# A helical minibinder against the RNA polymerase omega subunit

The surface this binder covers on the omega subunit of bacterial DNA-directed RNA polymerase is a largely hydrophobic helical face, bordered by basic side chains and by loops. The binding effects described here, like the structures, come from computation and have not been measured.

Target sequence: MARITVEDCLQQIPNRFLLVMVAAKRTKQLYKGGQPLIENKSNNKRVVHCLREIAAGKVDYEIPARKA

Starting binder, 93 residues: SNVTLEELMAAFLKVEARGDEALAVKVARLMEKASIRILEAAIALAKATPTPGSPESLNAIALLRELRGQHQDDLKALGAGDDDPDETMRAVN

Structure prediction before any mutation:
Amino acid sequence: MARITVEDCLQQIPNRFLLVMVAAKRTKQLYKGGQPLIENKSNNKRVVHCLREIAAGKVDYEIPARKA
Amino acid sequence: SNVTLEELMAAFLKVEARGDEALAVKVARLMEKASIRILEAAIALAKATPTPGSPESLNAIALLRELRGQHQDDLKALGAGDDDPDETMRAVN
């Protein structure tokens, strides 16, 4: 049961604004249409899953201003 | 104001490339305010769950609060300002 920190997430996504965007996007996906997409587990567990994925480097993201 | 954090981030890079420090500070302040609002919504969502006391939920809430605190500190460091998002984006574009 590993605790995650902002520092852990920043090692994978080294921009705090990108981290906010990624975390918010993943959280909203868990509540698409105002209801959880899967299990009736708590919102906390879904938010934790998102944050664990970010910390593990498993979330795809785009850097908005870098791509042509 | 319907300007998104993503749009503000793109604007910030444009303004940085231009070397317009005053406008960059305005955009940065708007970015911090948007980030704080997004994090407040995520914290509220995490706290509204059926299992608010689990170790995992407490860690998630603490992490979101810490990130919000860092953005709040950055906003304070940028100084007081009452930036109009629409006017600011017009100056960028």

The binder lays three helices across this face. Helices 1 and 2 gather around target F17, V20 and M21, while helix 3 runs past target V48 and the target's N-terminal segment to reach its R16. Every change is made in the binder, and each mutant is built on and compared with the incumbent, the best design so far.

## Mutant 1: L13→Y and T51→D

This variant is predicted to be a stronger binder than the starting design. In helix 1, leucine touches target A65, whereas the larger tyrosine lies against target P64 and R66. In the loop after helix 2, threonine grazes target N44 and K45, and aspartate finds no lasting partner. Binder E6 gains a salt bridge to target K25, and binder M9 shifts from target M21 to P64. The credit cannot be divided, and both changes carry forward.

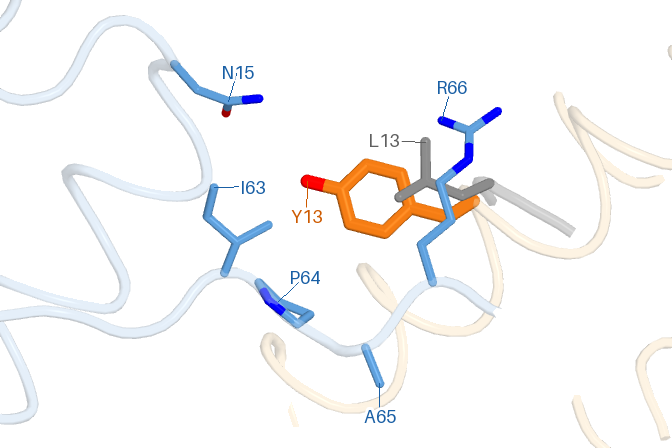
L13→Y beside target P64, A65 and R66, with the old side chain gray, the new one orange and target residues blue. Here and below, any dashes link polar atoms that lie close in one sampled model; the text goes by what most predictions agree on, which may be fewer bonds.

## Mutant 2: A42→L

The predicted consequence of A42→L for complex formation is a large gain. Alanine, in helix 2, scarcely reaches target V47, while leucine settles against target A23, A24 and T27. It probably fills an underused space and buries more nonpolar surface. A salt bridge also forms between binder E56 and target K45. This mutant becomes the incumbent.

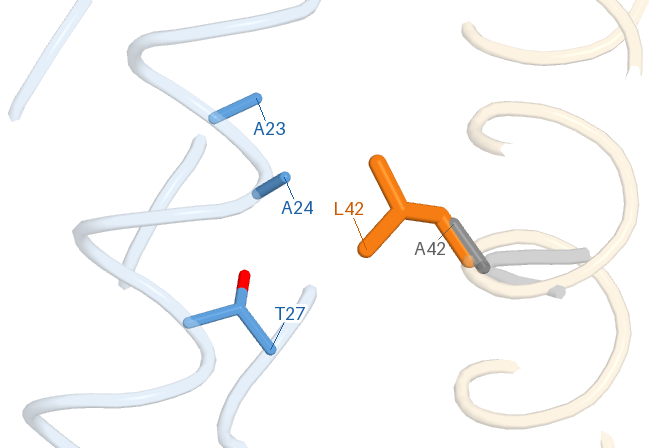
A42→L with target A23, A24 and T27.

## Mutant 3: N59→R

Taken on its own, N59→R appears to disfavor binding in the model. Asparagine, in helix 3, touches target R3 and hydrogen-bonds to the backbone of target I4. Arginine keeps only the R3 contact. The cost could come from the lost bond or from placing a bulky positive group beside another. The incumbent stands.

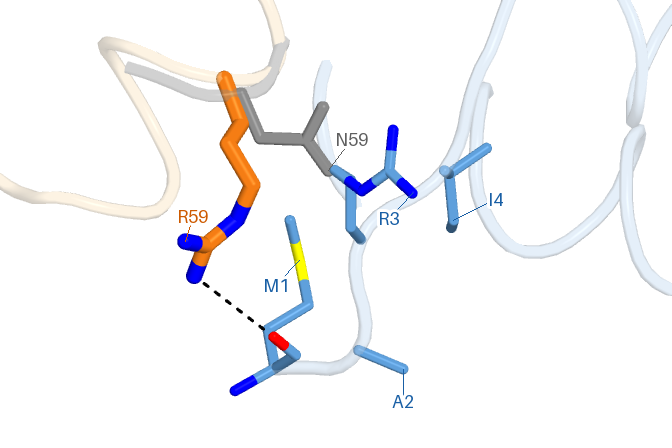
N59→R with target R3 and I4.

## Mutant 4: A60→L and D74→E

This double mutant is computed to bind more weakly than the incumbent. Both changes lie in helix 3. Alanine sits against target V48, but leucine meets target N44 and V47 instead, and nearby contacts rearrange. The longer glutamate loses the salt bridge that aspartate makes to target R16. Crowding, the broken ion pair or both may be responsible, and neither change is kept.

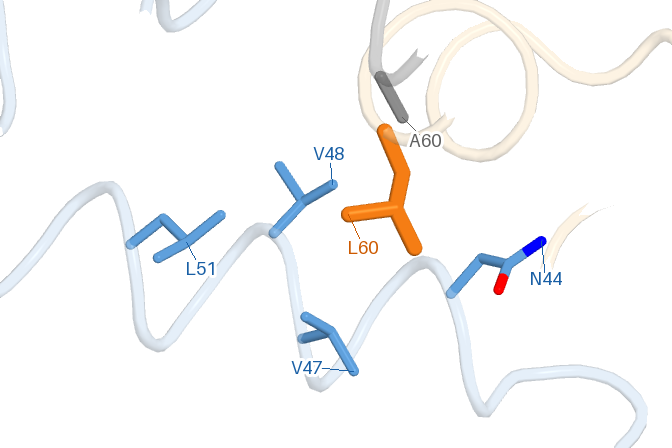
A60→L with target N44, V47 and V48.

## Mutant 5: T49→W and H71→Q

For T49→W with H71→Q, the modelled result is a large loss of binding. In the loop, tryptophan trades threonine's contact with target K45 for target Y31 and R46, and binder E56 loses its salt bridge. In helix 3, histidine hydrogen-bonds to the backbone of target R16 and rests against R16, F17 and V20. Glutamine still bonds to R16 but leaves the hydrophobic pair. Either site could account for the damage, and both changes are dropped.

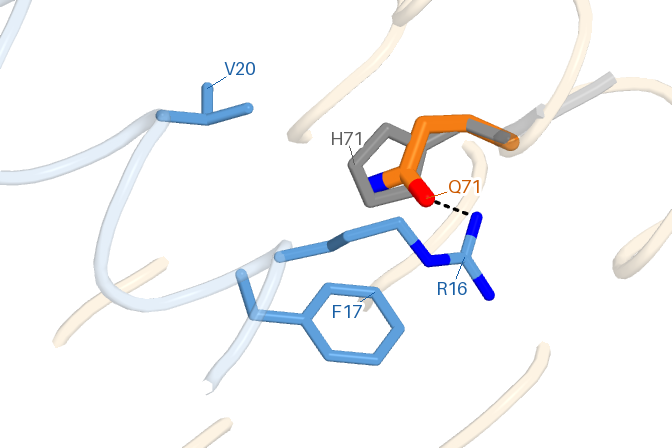
H71→Q with target R16, F17 and V20.

## Mutant 6: T49→E

By itself, T49→E is predicted to favor binding. Threonine simply touches target K45, while glutamate also lies along target Y31 and V47, hydrogen-bonding to Y31 and to the backbone of target R46 and V47. Binder D51 and S57 gain hydrogen bonds to target K45. A carboxylate plausibly suits this spot, where basic residues meet the backbone amides at the start of a target helix. E49 joins the incumbent.

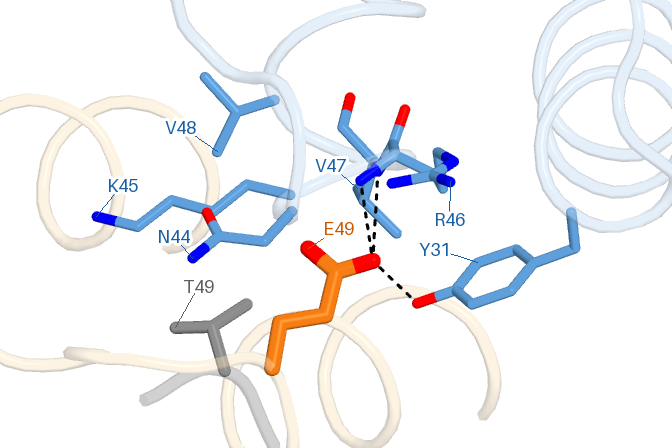
T49→E with target Y31, K45, R46 and V47.

## Mutant 7: M9→V

The M9→V variant is about level with the incumbent in predicted binding. Methionine reaches from helix 1 to target F17, L18 and P64, and the shorter valine retains only P64. The extra reach seems to add little, but methionine stays.

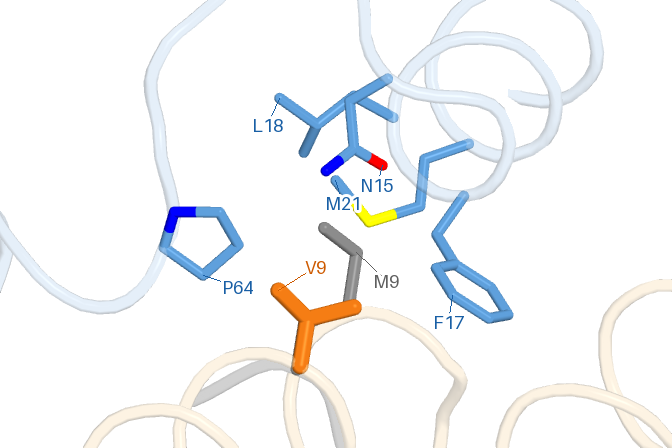
M9→V with target F17, L18 and P64.

## Mutant 8: S35→A

S35→A makes no appreciable difference to computed complex formation. Both side chains touch target V20 from helix 2. Alanine adds target F17, while binder H71 slips off target V20. The hydroxyl looks dispensable on this nonpolar patch, and the incumbent is unchanged.

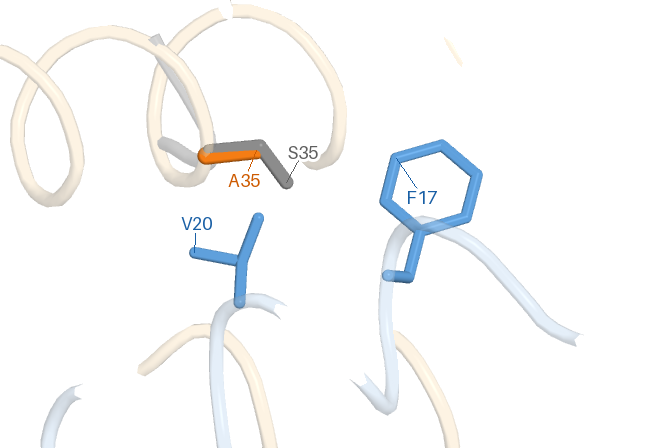
S35→A with target F17 and V20.

## Mutant 9: E32→D and N59→R

Taken together, these changes appear binding-neutral in the model. Either acid in helix 2 leans on target F17. Arginine again gives up the bond to target I4 and puts its charge near target R3. The contacts do not explain why its earlier penalty is absent, and both the incumbent and the accompanying change differ from mutant 3. Neither is adopted.

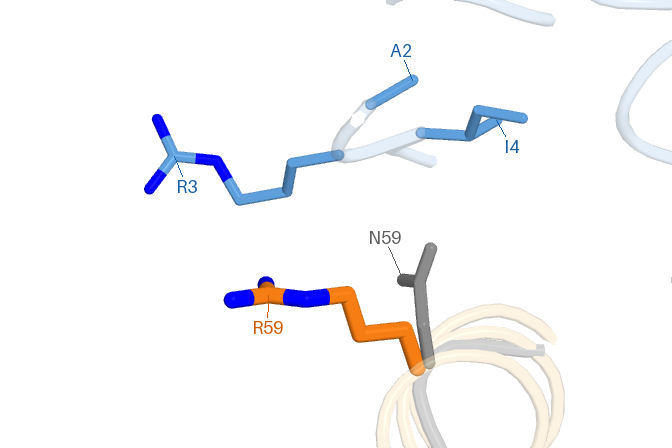
N59→R with target A2, R3 and I4.

## Mutant 10: A10→L

The A10→L variant is expected to bind about as well as the incumbent. Alanine, in helix 1, only brushes target P64 and A65. Leucine makes fuller contact with P64, while binder D51 loses its backbone hydrogen bond to target K45. Added bulk against the target's tail seems to buy little here, so alanine remains.

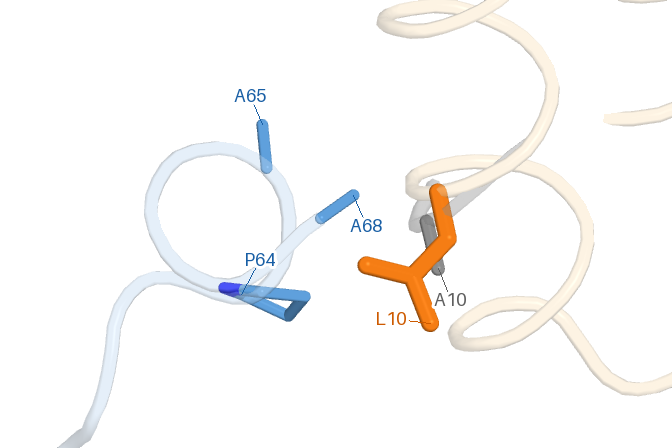
A10→L with target P64 and A65.

## Mutant 11: N59→S

The predicted effect of N59→S on the complex is negligible. Serine stays against target R3 but lacks the hydrogen bond to target I4. Losing that bond is therefore unlikely to explain mutant 3 alone, which points toward arginine's size or charge in that particular background. Asparagine is retained.

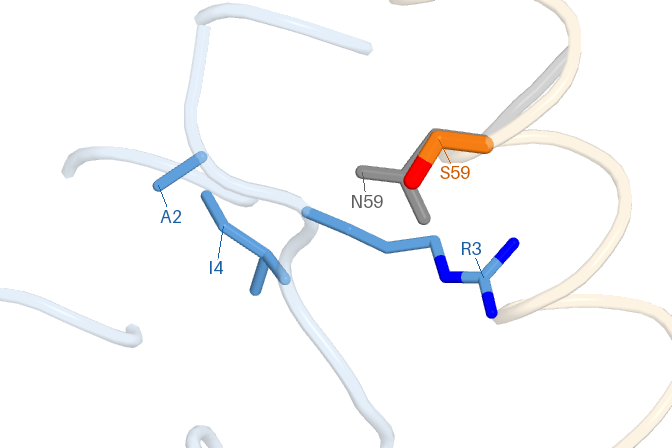
N59→S with target R3 and I4.

## Mutant 12: Q70→M

On its own, Q70→M looks neutral for modelled binding. Glutamine, in helix 3, lies against target R16, and methionine keeps that contact while extending to target V6. The added nonpolar contact brings no evident benefit, and the change is set aside.

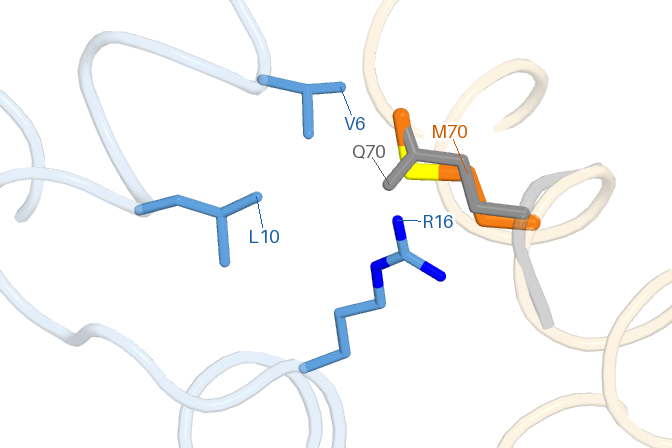
Q70→M with target V6 and R16.

## Mutant 13: S54→A and E66→D

This variant is computed to bind much like the incumbent. In the loop, alanine cannot make serine's hydrogen bond to target K45, and binder E56 sits less closely against that lysine. In helix 3, aspartate preserves glutamate's contact with target V6. The lysine's other partners may cushion the loss. Neither change carries forward.

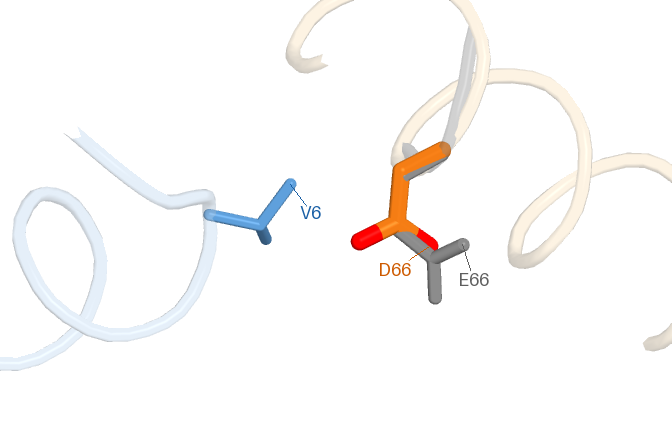
E66→D with target V6.

## Mutant 14: E32→I

E32→I leaves predicted complex formation essentially where it is. Isoleucine touches target F17 as glutamate does, while binder H71 loses contact with target V20. Position 32 apparently has no particular need for a charge, and the incumbent holds.

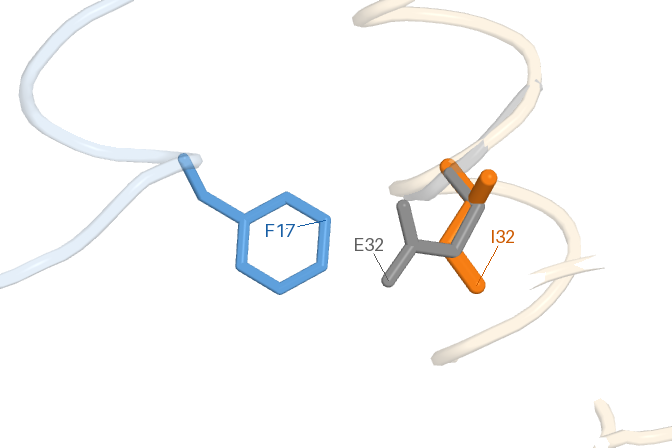
E32→I with target F17.

## Mutant 15: E49→D

In isolation, E49→D appears neutral for computed binding. The shorter acid keeps target K45 but loses the hydrogen bonds to target Y31 and the R46 and V47 backbone. This qualifies mutant 6: the negative charge the acids share may matter more than glutamate's particular bonds. Glutamate stays.

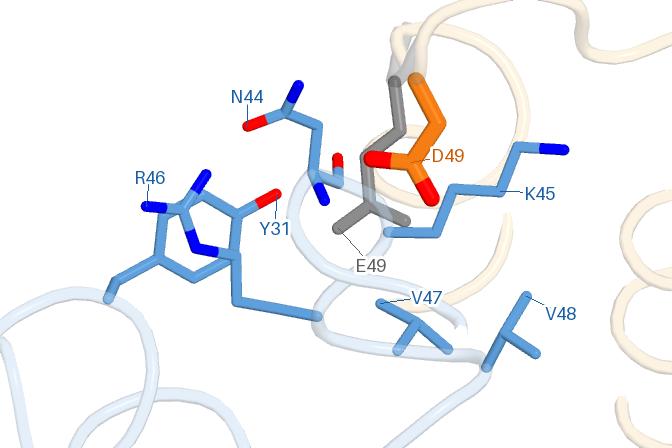
E49→D with target Y31, K45, R46 and V47.

## Mutant 16: L42→I

The L42→I variant roughly matches the incumbent in predicted affinity. Isoleucine still covers target A23 and A24, exchanging target T27 for V47, and the backbone of binder P50 gains a hydrogen bond to target K45. Hydrophobic volume seems to count for more than branching. Leucine is kept.

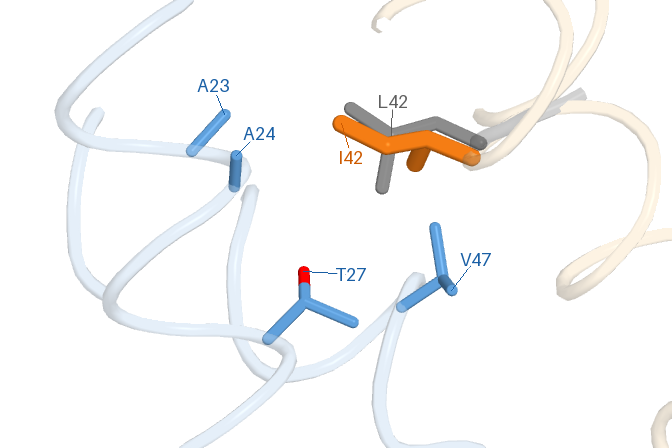
L42→I with target A23, A24, T27 and V47.

## Mutant 17: A62→Y and L63→N

For this pair in helix 3, the modelled outcome is little change in binding. Alanine skims target R3, and tyrosine has no consistent partner. Leucine contacts target I4, T5, V6 and L51, while asparagine keeps T5 and V6 and hydrogen-bonds to the backbone of I4 and V6. Those bonds may offset the lost hydrophobic contact, though neither change is tested alone. Neither is kept.

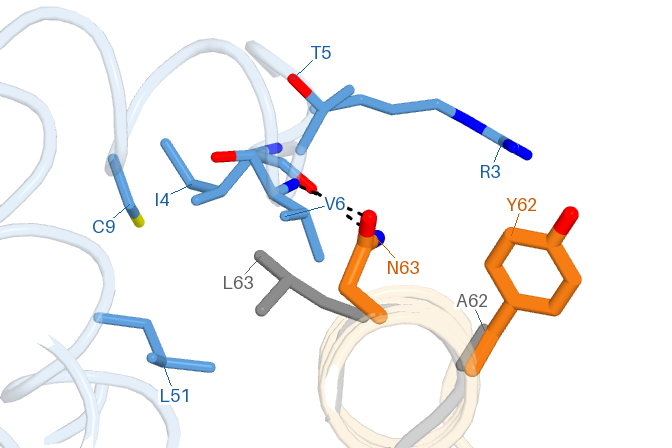
L63→N and A62→Y with target R3, I4, T5, V6 and L51.

## What this target wants from a binder

The best design is mutant 6, which carries L13→Y, A42→L, T49→E and T51→D. It is predicted to bind far better than the start, with a confidently modelled interface.

Final sequence: SNVTLEELMAAFYKVEARGDEALAVKVARLMEKASIRILEALIALAKAEPDPGSPESLNAIALLRELRGQHQDDLKALGAGDDDPDETMRAVN

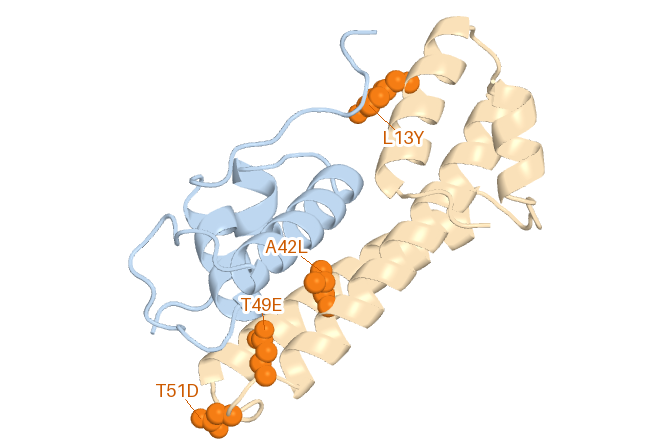
The final complex, with the target pale blue, the binder pale orange and side chains that differ from the start as orange spheres.

The predictions favor a well-filled hydrophobic center. Binder L5, M31, I38, L39 and L67 cover the patch around target F17 and V20, although none is varied here. The clearest preference is for leucine or isoleucine at binder position 42, against target A23 and A24. At the basic rim around target K45 and R46, the predictions favor an acid of either length at binder position 49. Binder Y13 and D51 are supported only as a pair.

In helix 3, the cautious choice is to keep binder A60 small against target V48, H71 against target R16 and F17, and D74 paired with R16. The evidence for each comes from double mutants, as does the warning against tryptophan at binder position 49. Arginine at binder position 59, beside target R3, is neutral at best and worth avoiding. The changes tried at binder positions 9, 10, 32, 35, 54, 62, 63, 66 and 70 leave predicted binding about the same, so gaining or losing a contact is not by itself a guide to a better design.